# Side-chain changes in a minibinder against a Flavobacteriaceae lipocalin-like protein

The target was a lipocalin-like protein from Flavobacteriaceae.

Target sequence: MKILGLNFFLGLTMAMAIQSCDNDDDGKGQENDITGQWHLYQRFDGDGIDPVDNGKTLTFTEENNFIDSFLPDCQGTFSMDNDTITIDMPCKDEPIQYVFSFEEMNLILVELPSTCDEGCYDIYKKK

Starting binder sequence: EEEEEEEEELEEEVEELIEALEEVLPKKHLDARERVRLKIFIAILRHLLRKNPKNAKYIRKLAKKARRFIRKILKENQ

Computed backbone of the complex, before any changes:
């Protein structure tokens, strides 16, 4: 049981080793980092992926601050636990929770509780 | 009573489902859309079991969707 987890994760490390030939990665290894600005540009609605026009930008800072471009006067804070981000915004009555995943250069977010039974998600591109 | 036993059955059922989803994730036949959807199912189900286990109706609905999805993937991987 405990041993199986190690073997599975070693396979992922193998892929990282192949990539190391291209870069000087010793002092700068931040690849799946939520820090930065993320622009909403696509959404999966349970059936297909559609573009989002004039989507918002979410900013996650190294100081754990959170900014939603549609709510510029409501800077909040965020914390991460496993695959969940919790955002506490002063203009909201309750914290916002997202599950998140990285796919290539994209950040995938799903607000909890999900209102979409089909497993809808928002697709953000790093700015 | 009956609700307590149902909660234990649901928890075990969903944990088995999460394990099944995780076993499919490393397969190289998935396209990007399928991979994202698997990761999202896993993340949401795991979150619900840890933080909102009392929402059994929603958990069962989501689990049913995830099972349908994984059956489709396993059939295509054959």
């Amino acid at each position: 049981m405990k041993i199986l987890g190690l073997n599975f994760f070693l396979g992922l490390t193998m892929a990282m080793a192949i990539q190391s030939c291209d870069n000087d990665d010793d002092g700068k290894g931040q690849e799946n980092d939520i820090t930065g600005q993320w622009h909403l540009y696509q959404r999966f609605d349970g059936d297909g992926i559609d573009p989002v026009d004039n989507g918002k930008t979410l900013t996650f800072t190294e100081e754990n601050n959170f900014i939603d471009s549609f709510l510029p006067d409501c800077q909040g804070t965020f914390s991460m636990d496993n695959d969940t981000i919790t955002i506490d915004m002063p203009c909201k009555d309750e914290p916002i929770q997202y599950v998140f995943s990285f796919e290539e250069m994209n950040l995938i977010l799903v607000e909890l509780p999900s209102t979409c039974d089909e497993g809808c998600y928002d697709i953000y591109k790093k700015k | 009573e009956e609700e307590e036993e149902e909660e234990e059955e649901l928890e075990e059922e969903v944990e088995e489902l999460i394990e099944a989803l995780e076993e499919v994730l490393p397969k190289k036949h998935l396209d990007a859309r399928e991979r994202v959807r698997l990761k999202i199912f896993i993340a949401i189900l795991r979150h619900l079991l840890r933080k909102n286990p009392k929402n059994a109706k929603y958990i069962r609905k989501l689990a049913k969707k995830a099972r349908r999805f994984i059956r489709k993937i396993l059939k295509e991987n054959q």

All structures and binding outcomes described here were predicted computationally rather than measured.

## Lys61→Arg

Lys61, in the binder's third helix, formed a salt bridge with Asp117 in a target loop. For this binder, Lys61→Arg was predicted to be binding-neutral, and the starting design remained the current lead. Arginine preserved the positive charge, but the mutant could not be placed reliably on the target, so its contacts were unknown.

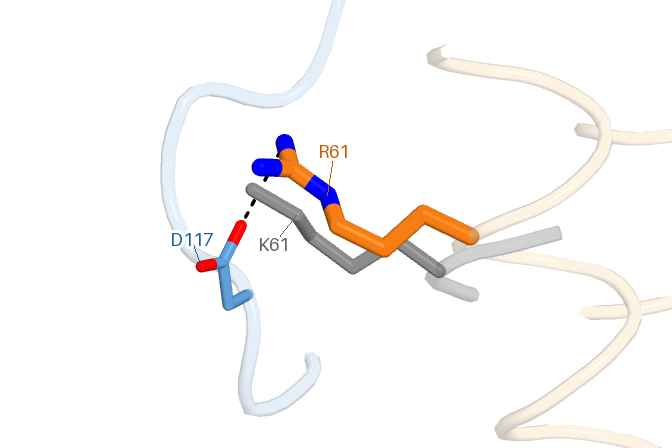
Lys61→Arg beside target Asp117, with the old side chain in gray, the new one in orange and target residues in blue. Dashes in these pictures mark polar contacts in a single prediction; the text counts only contacts that most of the models share.

## Lys65→Ala

Lys65, a turn further along, lay against the target's Asp117. Lys65→Ala appeared to help predicted binding, and the mutant became the current lead. Ala65 rested on target Glu118, which also gained a salt bridge from binder Arg37 and contact with Phe41, while binder Tyr58 hydrogen-bonded to the backbone of target Cys116. Removing a long side chain may have let this loop settle against both helices.

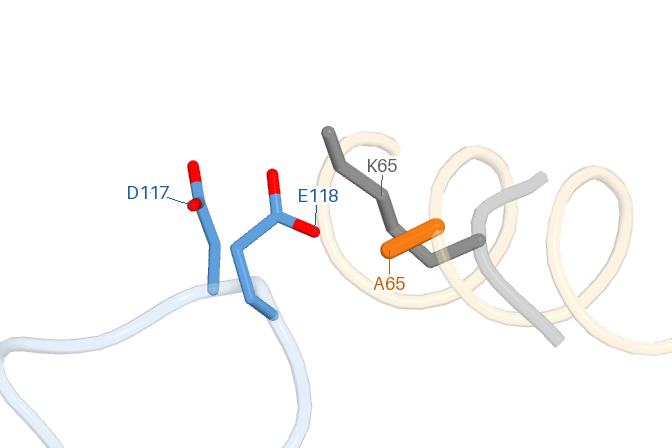
Lys65→Ala with target Asp117 and Glu118.

## Ile40→Thr and Phe41→Met

In the binder's second helix, Ile40 touched the target's Ile108, Val110 and Tyr121, and Phe41 covered its Glu118 and Gly119. With Ile40→Thr and Phe41→Met, the binder's modelled hold loosened, and the lead was retained. No dependable pose emerged. A hydroxyl on a nonpolar patch or the loss of a flat ring could each have been responsible.

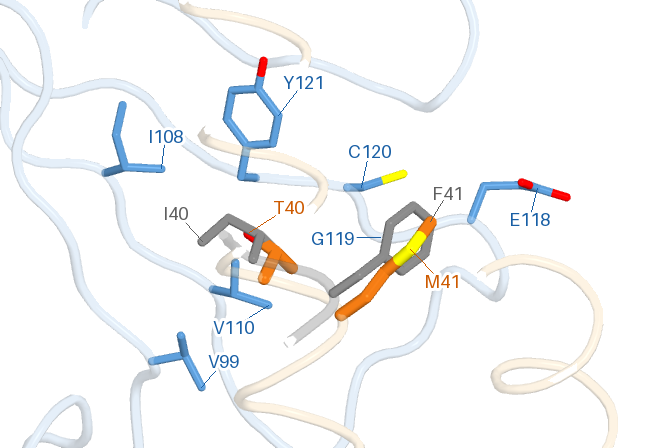
Ile40→Thr and Phe41→Met among target residues including Ile108, Val110, Glu118 and Tyr121.

## Arg33→His and His47→Tyr

On the second helix, Arg33 touched target Ile49, while His47 hydrogen-bonded to target Gln97 and lay against Leu112. Introducing Arg33→His and His47→Tyr raised predicted binding, and both were carried forward. His33 met the target's Phe44 and Tyr121, hydrogen-bonding to the latter. Tyr47 kept both neighbours but not the hydrogen bond, and binder Ala32 reached target Glu103. Histidine plausibly suited its aromatic surroundings, although neither change could be credited alone.

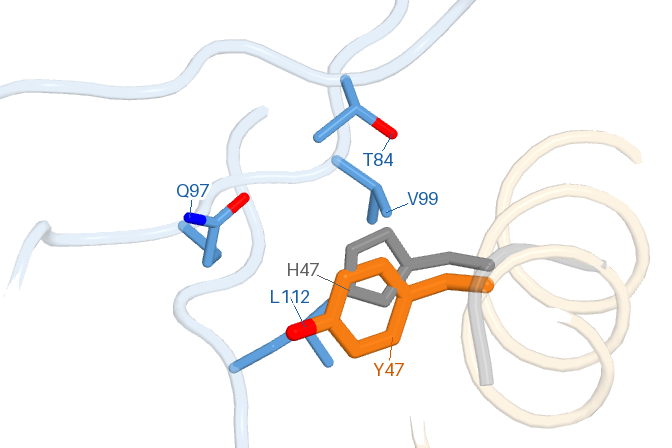
His47→Tyr with target Thr84, Gln97, Val99 and Leu112.

## Ala43→Leu

Ala43, midway along the second helix, faced the target's Asp83 and Val99. Placed in the current lead, Ala43→Leu seemed favorable to predicted binding and was adopted. Leucine had the same partners, but probably buried more nonpolar surface against Val99. Binder Tyr47 now also touched Val99, Tyr58 rested on target Cys116, and Ile44 exchanged target Leu112 for Val110. The Ala32 contact lapsed.

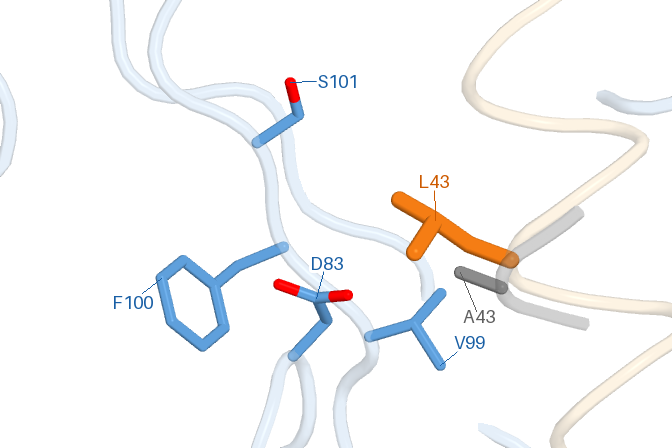
Ala43→Leu with target Asp83, Val99, Phe100 and Ser101.

## Arg37→His

Arg37, in the second helix, leaned on target Phe44 and held Glu118 through both a salt bridge and a backbone hydrogen bond. For this binder, Arg37→His was computed to hinder binding and was discarded. Histidine kept Phe44 and the backbone bond and added target Tyr121, but the salt bridge disappeared, as did binder His33's contact with Phe44 and bond to Tyr121. A shorter, mostly uncharged side chain apparently could not replace arginine beside the acidic loop.

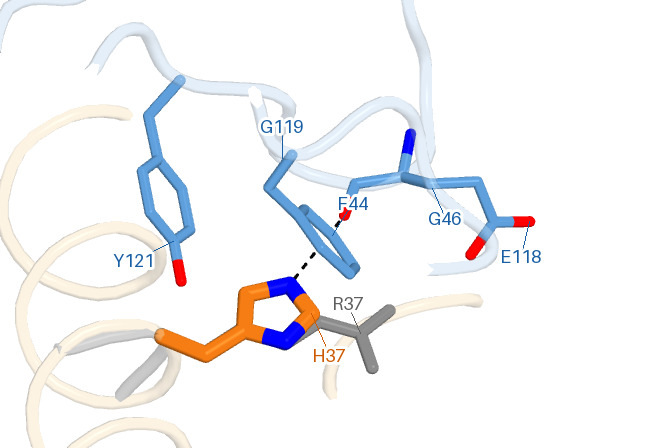
Arg37→His with target Phe44, Gly46, Glu118, Gly119 and Tyr121.

## Ile40→Val

The binder's Ile40 sat against the target's Ile108, Val110, Gly119 and Tyr121. In the prediction, Ile40→Val seemed to help binding, giving a new lead. Valine gave up Ile108 but kept the others, and binder Lys39 gained a hydrogen bond to the backbone of target Phe102. Being slightly smaller yet still nonpolar, it may have allowed the helix to seat better on the strands.

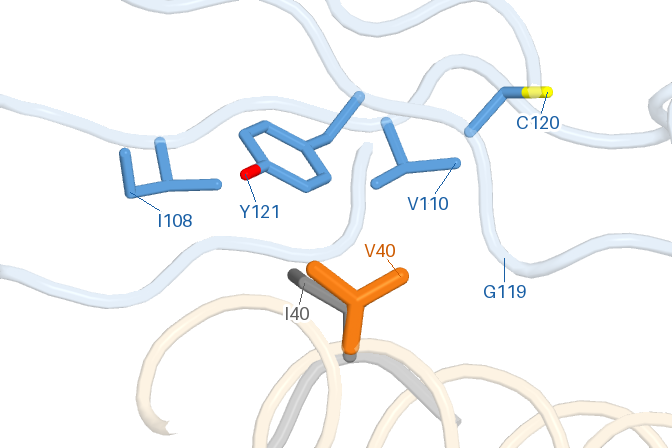
Ile40→Val with target Ile108, Val110, Gly119, Cys120 and Tyr121.

## His33→Ser and Ile44→Asn

The binder's His33 touched target Phe44 and Ile49 and hydrogen-bonded to Tyr121, while Ile44, in the same helix, rested on target Val110. With His33→Ser and Ile44→Asn, the modelled hold loosened greatly, and the lead stood. Serine kept only the hydrogen bond, asparagine merely grazed target Leu112 and Ser114, and binder Tyr47 left target Gln97 and Val99. Lost packing was the likely cause, since polar bonds remained, but its division between the two sites was unresolved.

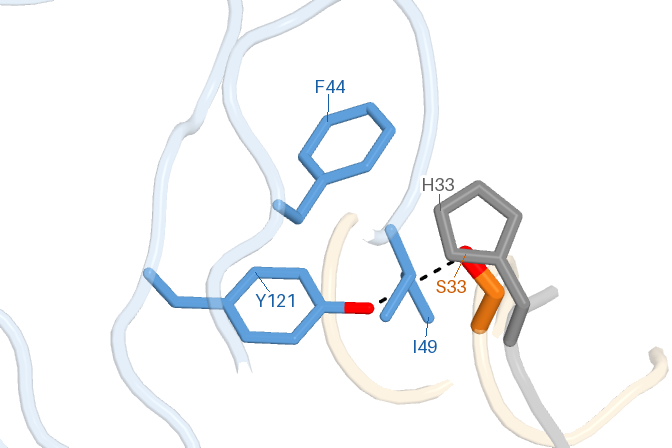
His33→Ser with target Phe44, Ile49 and Tyr121.

## Leu43→Met

The binder's Leu43 lay over target Asp83 and Val99. Introducing Leu43→Met left predicted binding essentially intact, and leucine was retained. Methionine extended further, to target Phe100 and Ser101, without evident benefit. The site seemed to prefer a nonpolar side chain larger than alanine while tolerating different shapes.

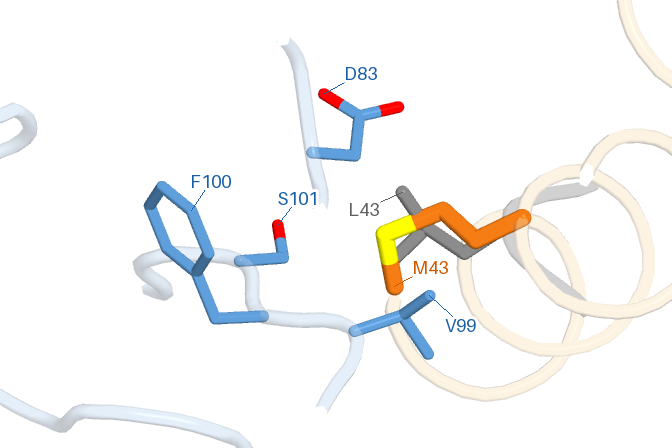
Leu43→Met with target Asp83, Val99, Phe100 and Ser101.

## Arg37→Thr and Tyr58→Ile

The binder's Arg37 engaged target Phe44 and Glu118, while Tyr58, in the third helix, lay against target Cys116 and Asp117 and hydrogen-bonded to the Cys116 backbone. In the current lead, Arg37→Thr with Tyr58→Ile appeared highly unfavorable to predicted binding and was rejected. The mutant's position on the target was uncertain. Threonine lacked arginine's charge and reach, and isoleucine lacked tyrosine's hydroxyl, so the loop may have been released from both sides.

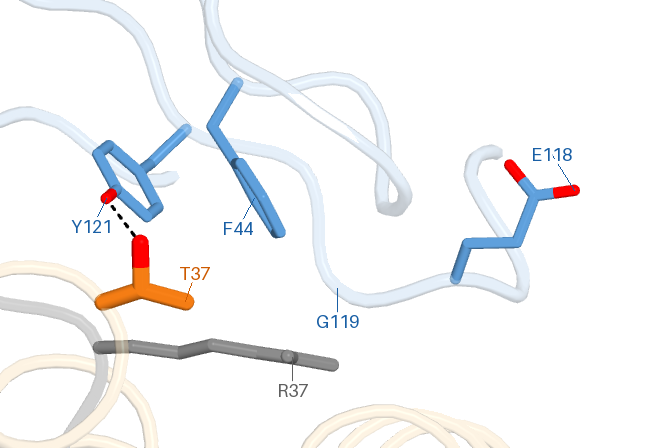
Arg37→Thr with target Phe44, Glu118, Gly119 and Tyr121.

## Val40→Tyr

The binder's Val40 nestled against target Val110, Gly119 and Tyr121. For this binder, Val40→Tyr was predicted to hinder binding severely, and valine stayed. Tyrosine touched target Val110, Ser114 and Gly119, and the binder shifted. Its Lys39 lost the bonds to target Phe102 and Glu103, and its Phe41 left Glu118. The ring was probably too bulky for a site where even isoleucine had fared worse than valine.

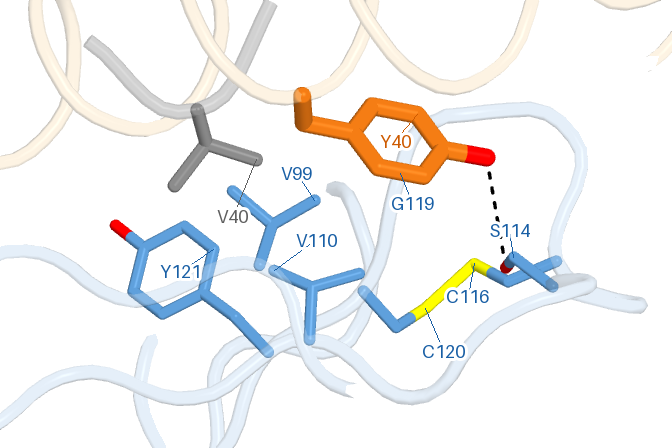
Val40→Tyr among target residues including Val110, Ser114, Gly119 and Tyr121.

## Arg50→Val

Arg50, late in the second helix, hydrogen-bonded to target Thr84. Arg50→Val appeared binding-neutral in the prediction, and the lead was unchanged. Valine made no persistent contact with the target, suggesting that this peripheral, probably solvent-exposed bond had contributed little.

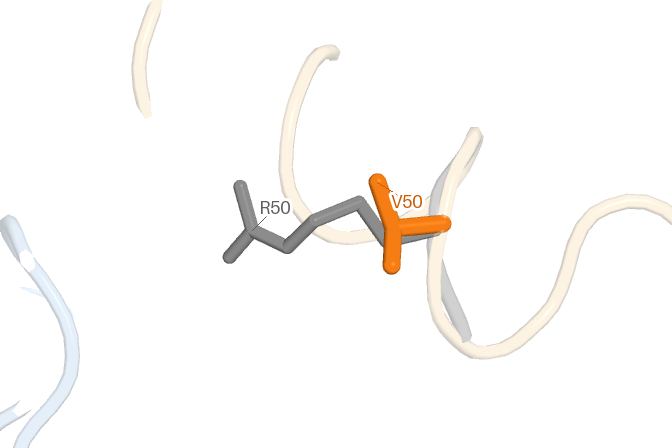
Arg50→Val, with the old binder laid onto the new pose and no target residue near enough to draw.

## Val40→Glu and Leu62→Tyr

The binder's Val40 contacted target Val110, Gly119 and Tyr121, and Leu62, in the third helix, touched target Asp117. With Val40→Glu and Leu62→Tyr, the computed hold loosened sharply, and neither was kept. Glutamate hydrogen-bonded to the backbone of target Cys120 but lost Tyr121, and binder Phe41 came away from target Glu118 and Gly119. Tyr62 still touched Asp117. Burying a carboxylate near an acidic loop was a plausible penalty, though a tyrosine contribution could not be excluded.

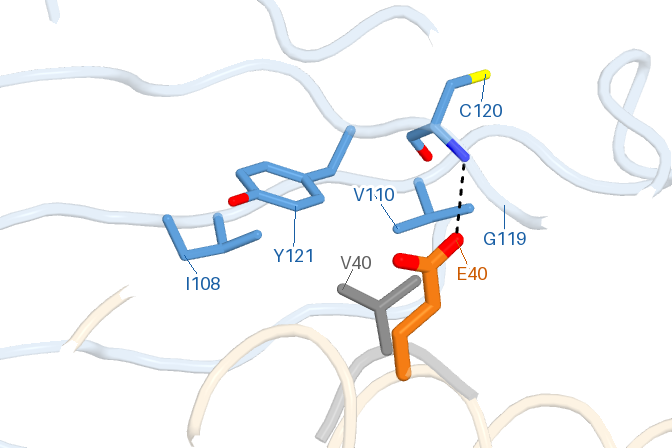
Val40→Glu with target Ile108, Val110, Gly119, Cys120 and Tyr121.

## Arg35→Lys and Val36→Lys

Early in the second helix, Arg35 formed a salt bridge with target Glu103, and Val36 sat against target Glu103, Ile108 and Tyr121. Introducing Arg35→Lys and Val36→Lys lowered predicted binding, so the lead was kept. Lys35 had no lasting partner, Lys36 retained valine's neighbours, and binder Lys39 lost its bond to the target's Phe102 backbone. Either the missing salt bridge or a charge beside nonpolar Ile108 might explain the decline.

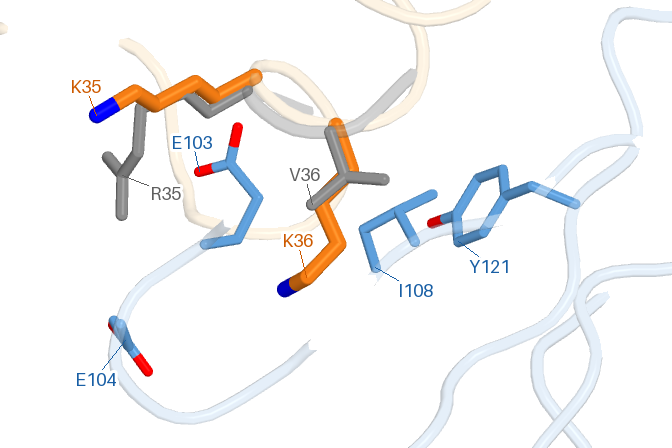
Arg35→Lys and Val36→Lys with target Glu103, Glu104, Ile108 and Tyr121.

## Lys39→Leu and Lys51→Ala

In the second helix, Lys39 bonded to the target's Phe102 backbone and Glu103 carboxylate, whereas Lys51 only brushed target Gln97. Placed in the current lead, Lys39→Leu and Lys51→Ala seemed unfavorable to predicted binding and were dropped. Neither new residue engaged the target consistently. Losing Lys39's polar bonds was the likelier cause, given how little Lys51 had touched, although the changes were not separated.

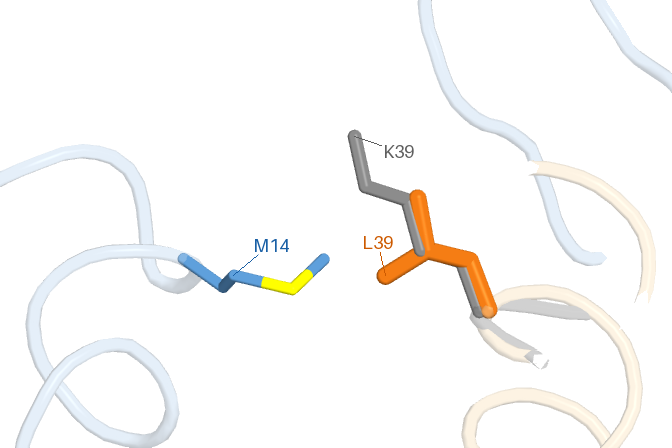
Lys39→Leu with target Met14, the old binder laid onto the new pose.

## Lys39→Arg and Lys61→Arg

The binder's Lys39 held target Phe102 and Glu103, while Lys61 lay against target Asp117 without a salt bridge. For this binder, Lys39→Arg with Lys61→Arg was predicted to help binding, and the mutant became the current lead. Arg39 kept the Glu103 salt bridge but not the backbone bond, and Arg61 formed a salt bridge with Asp117. Arginine's broad guanidinium group may have paired more readily with these carboxylates. Lys61→Arg alone had been neutral, but in the starting design, so the credit remained unassigned.

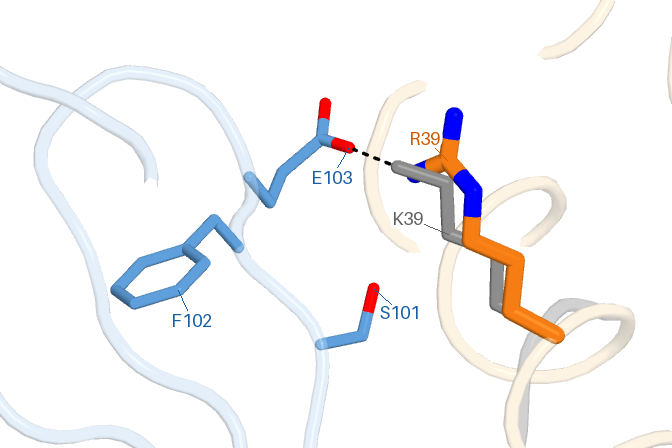
Lys39→Arg with target Ser101, Phe102 and Glu103.

## Ala32→Ser and Arg37→His

On the second helix, Ala32 lightly touched target Glu103, and Arg37 engaged target Phe44 and Glu118. Ala32→Ser with Arg37→His seemed to hurt predicted binding, and the lead was retained. Serine found no stable partner, and histidine again kept the Glu118 backbone bond without the salt bridge. Binder Arg35 also lost its salt bridge to Glu103. Because Arg37→His had been detrimental alone, it probably accounted for much of the loss.

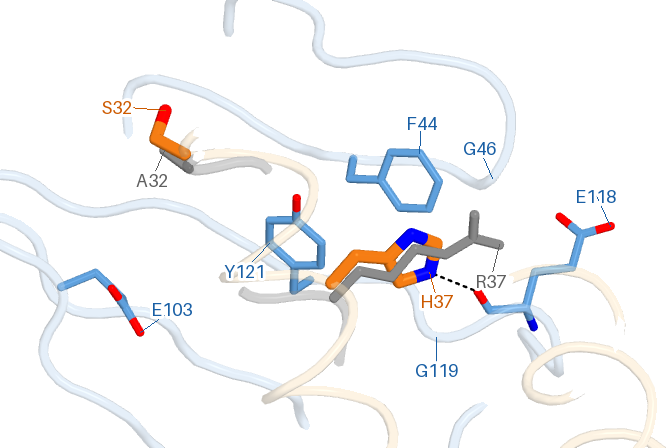
Ala32→Ser and Arg37→His among target residues including Phe44, Glu103, Glu118 and Tyr121.

## The final design

The best design overall combined Arg33→His, Lys39→Arg, Ile40→Val, Ala43→Leu, His47→Tyr, Lys61→Arg and Lys65→Ala. It was predicted to bind far better than the starting design, with a confidently modelled interface.

Final binder sequence: EEEEEEEEELEEEVEELIEALEEVLPKKHLDAHERVRLRVFILILRYLLRKNPKNAKYIRRLAKAARRFIRKILKENQ

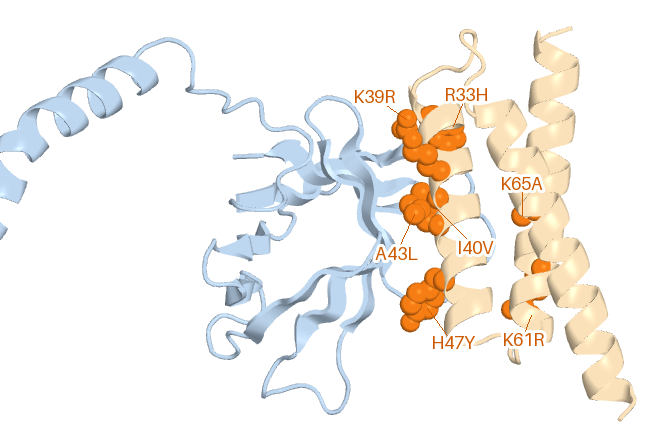
The whole final complex, with the target in pale blue, the binder in pale orange and side chains differing from the start as orange spheres.

## What the predictions favor

The predictions favored a nonpolar face on the binder's second helix, laid across the target's Val99, Ile108, Val110, Leu112 and Tyr121. Binder position 40 did best with small, nonpolar valine, and position 43 with leucine or methionine. Val36, Phe41 and Ile44 completed this face, with His33 and Tyr47 at its ends, although these were varied only in pairs.

Around that core, the predictions favored arginines facing the target's acids: binder positions 35 and 39 at Glu103, 37 at Glu118 and 61 at Asp117. The evidence was clearest for Arg37. The unvaried Arg68 also paired with Glu118. On the third helix, Tyr58 bonded to the target's Cys116 backbone, and position 65 did better with alanine than lysine. Position 50 tolerated losing its contact.

The changes to avoid were a bulky ring at binder position 40 and the loss of arginine at 37. On the weaker evidence of paired changes, the predictions also disfavored polar or charged residues at 36, 40 and 44, serine at 33, isoleucine at 58, and removal of the positive charge at 39.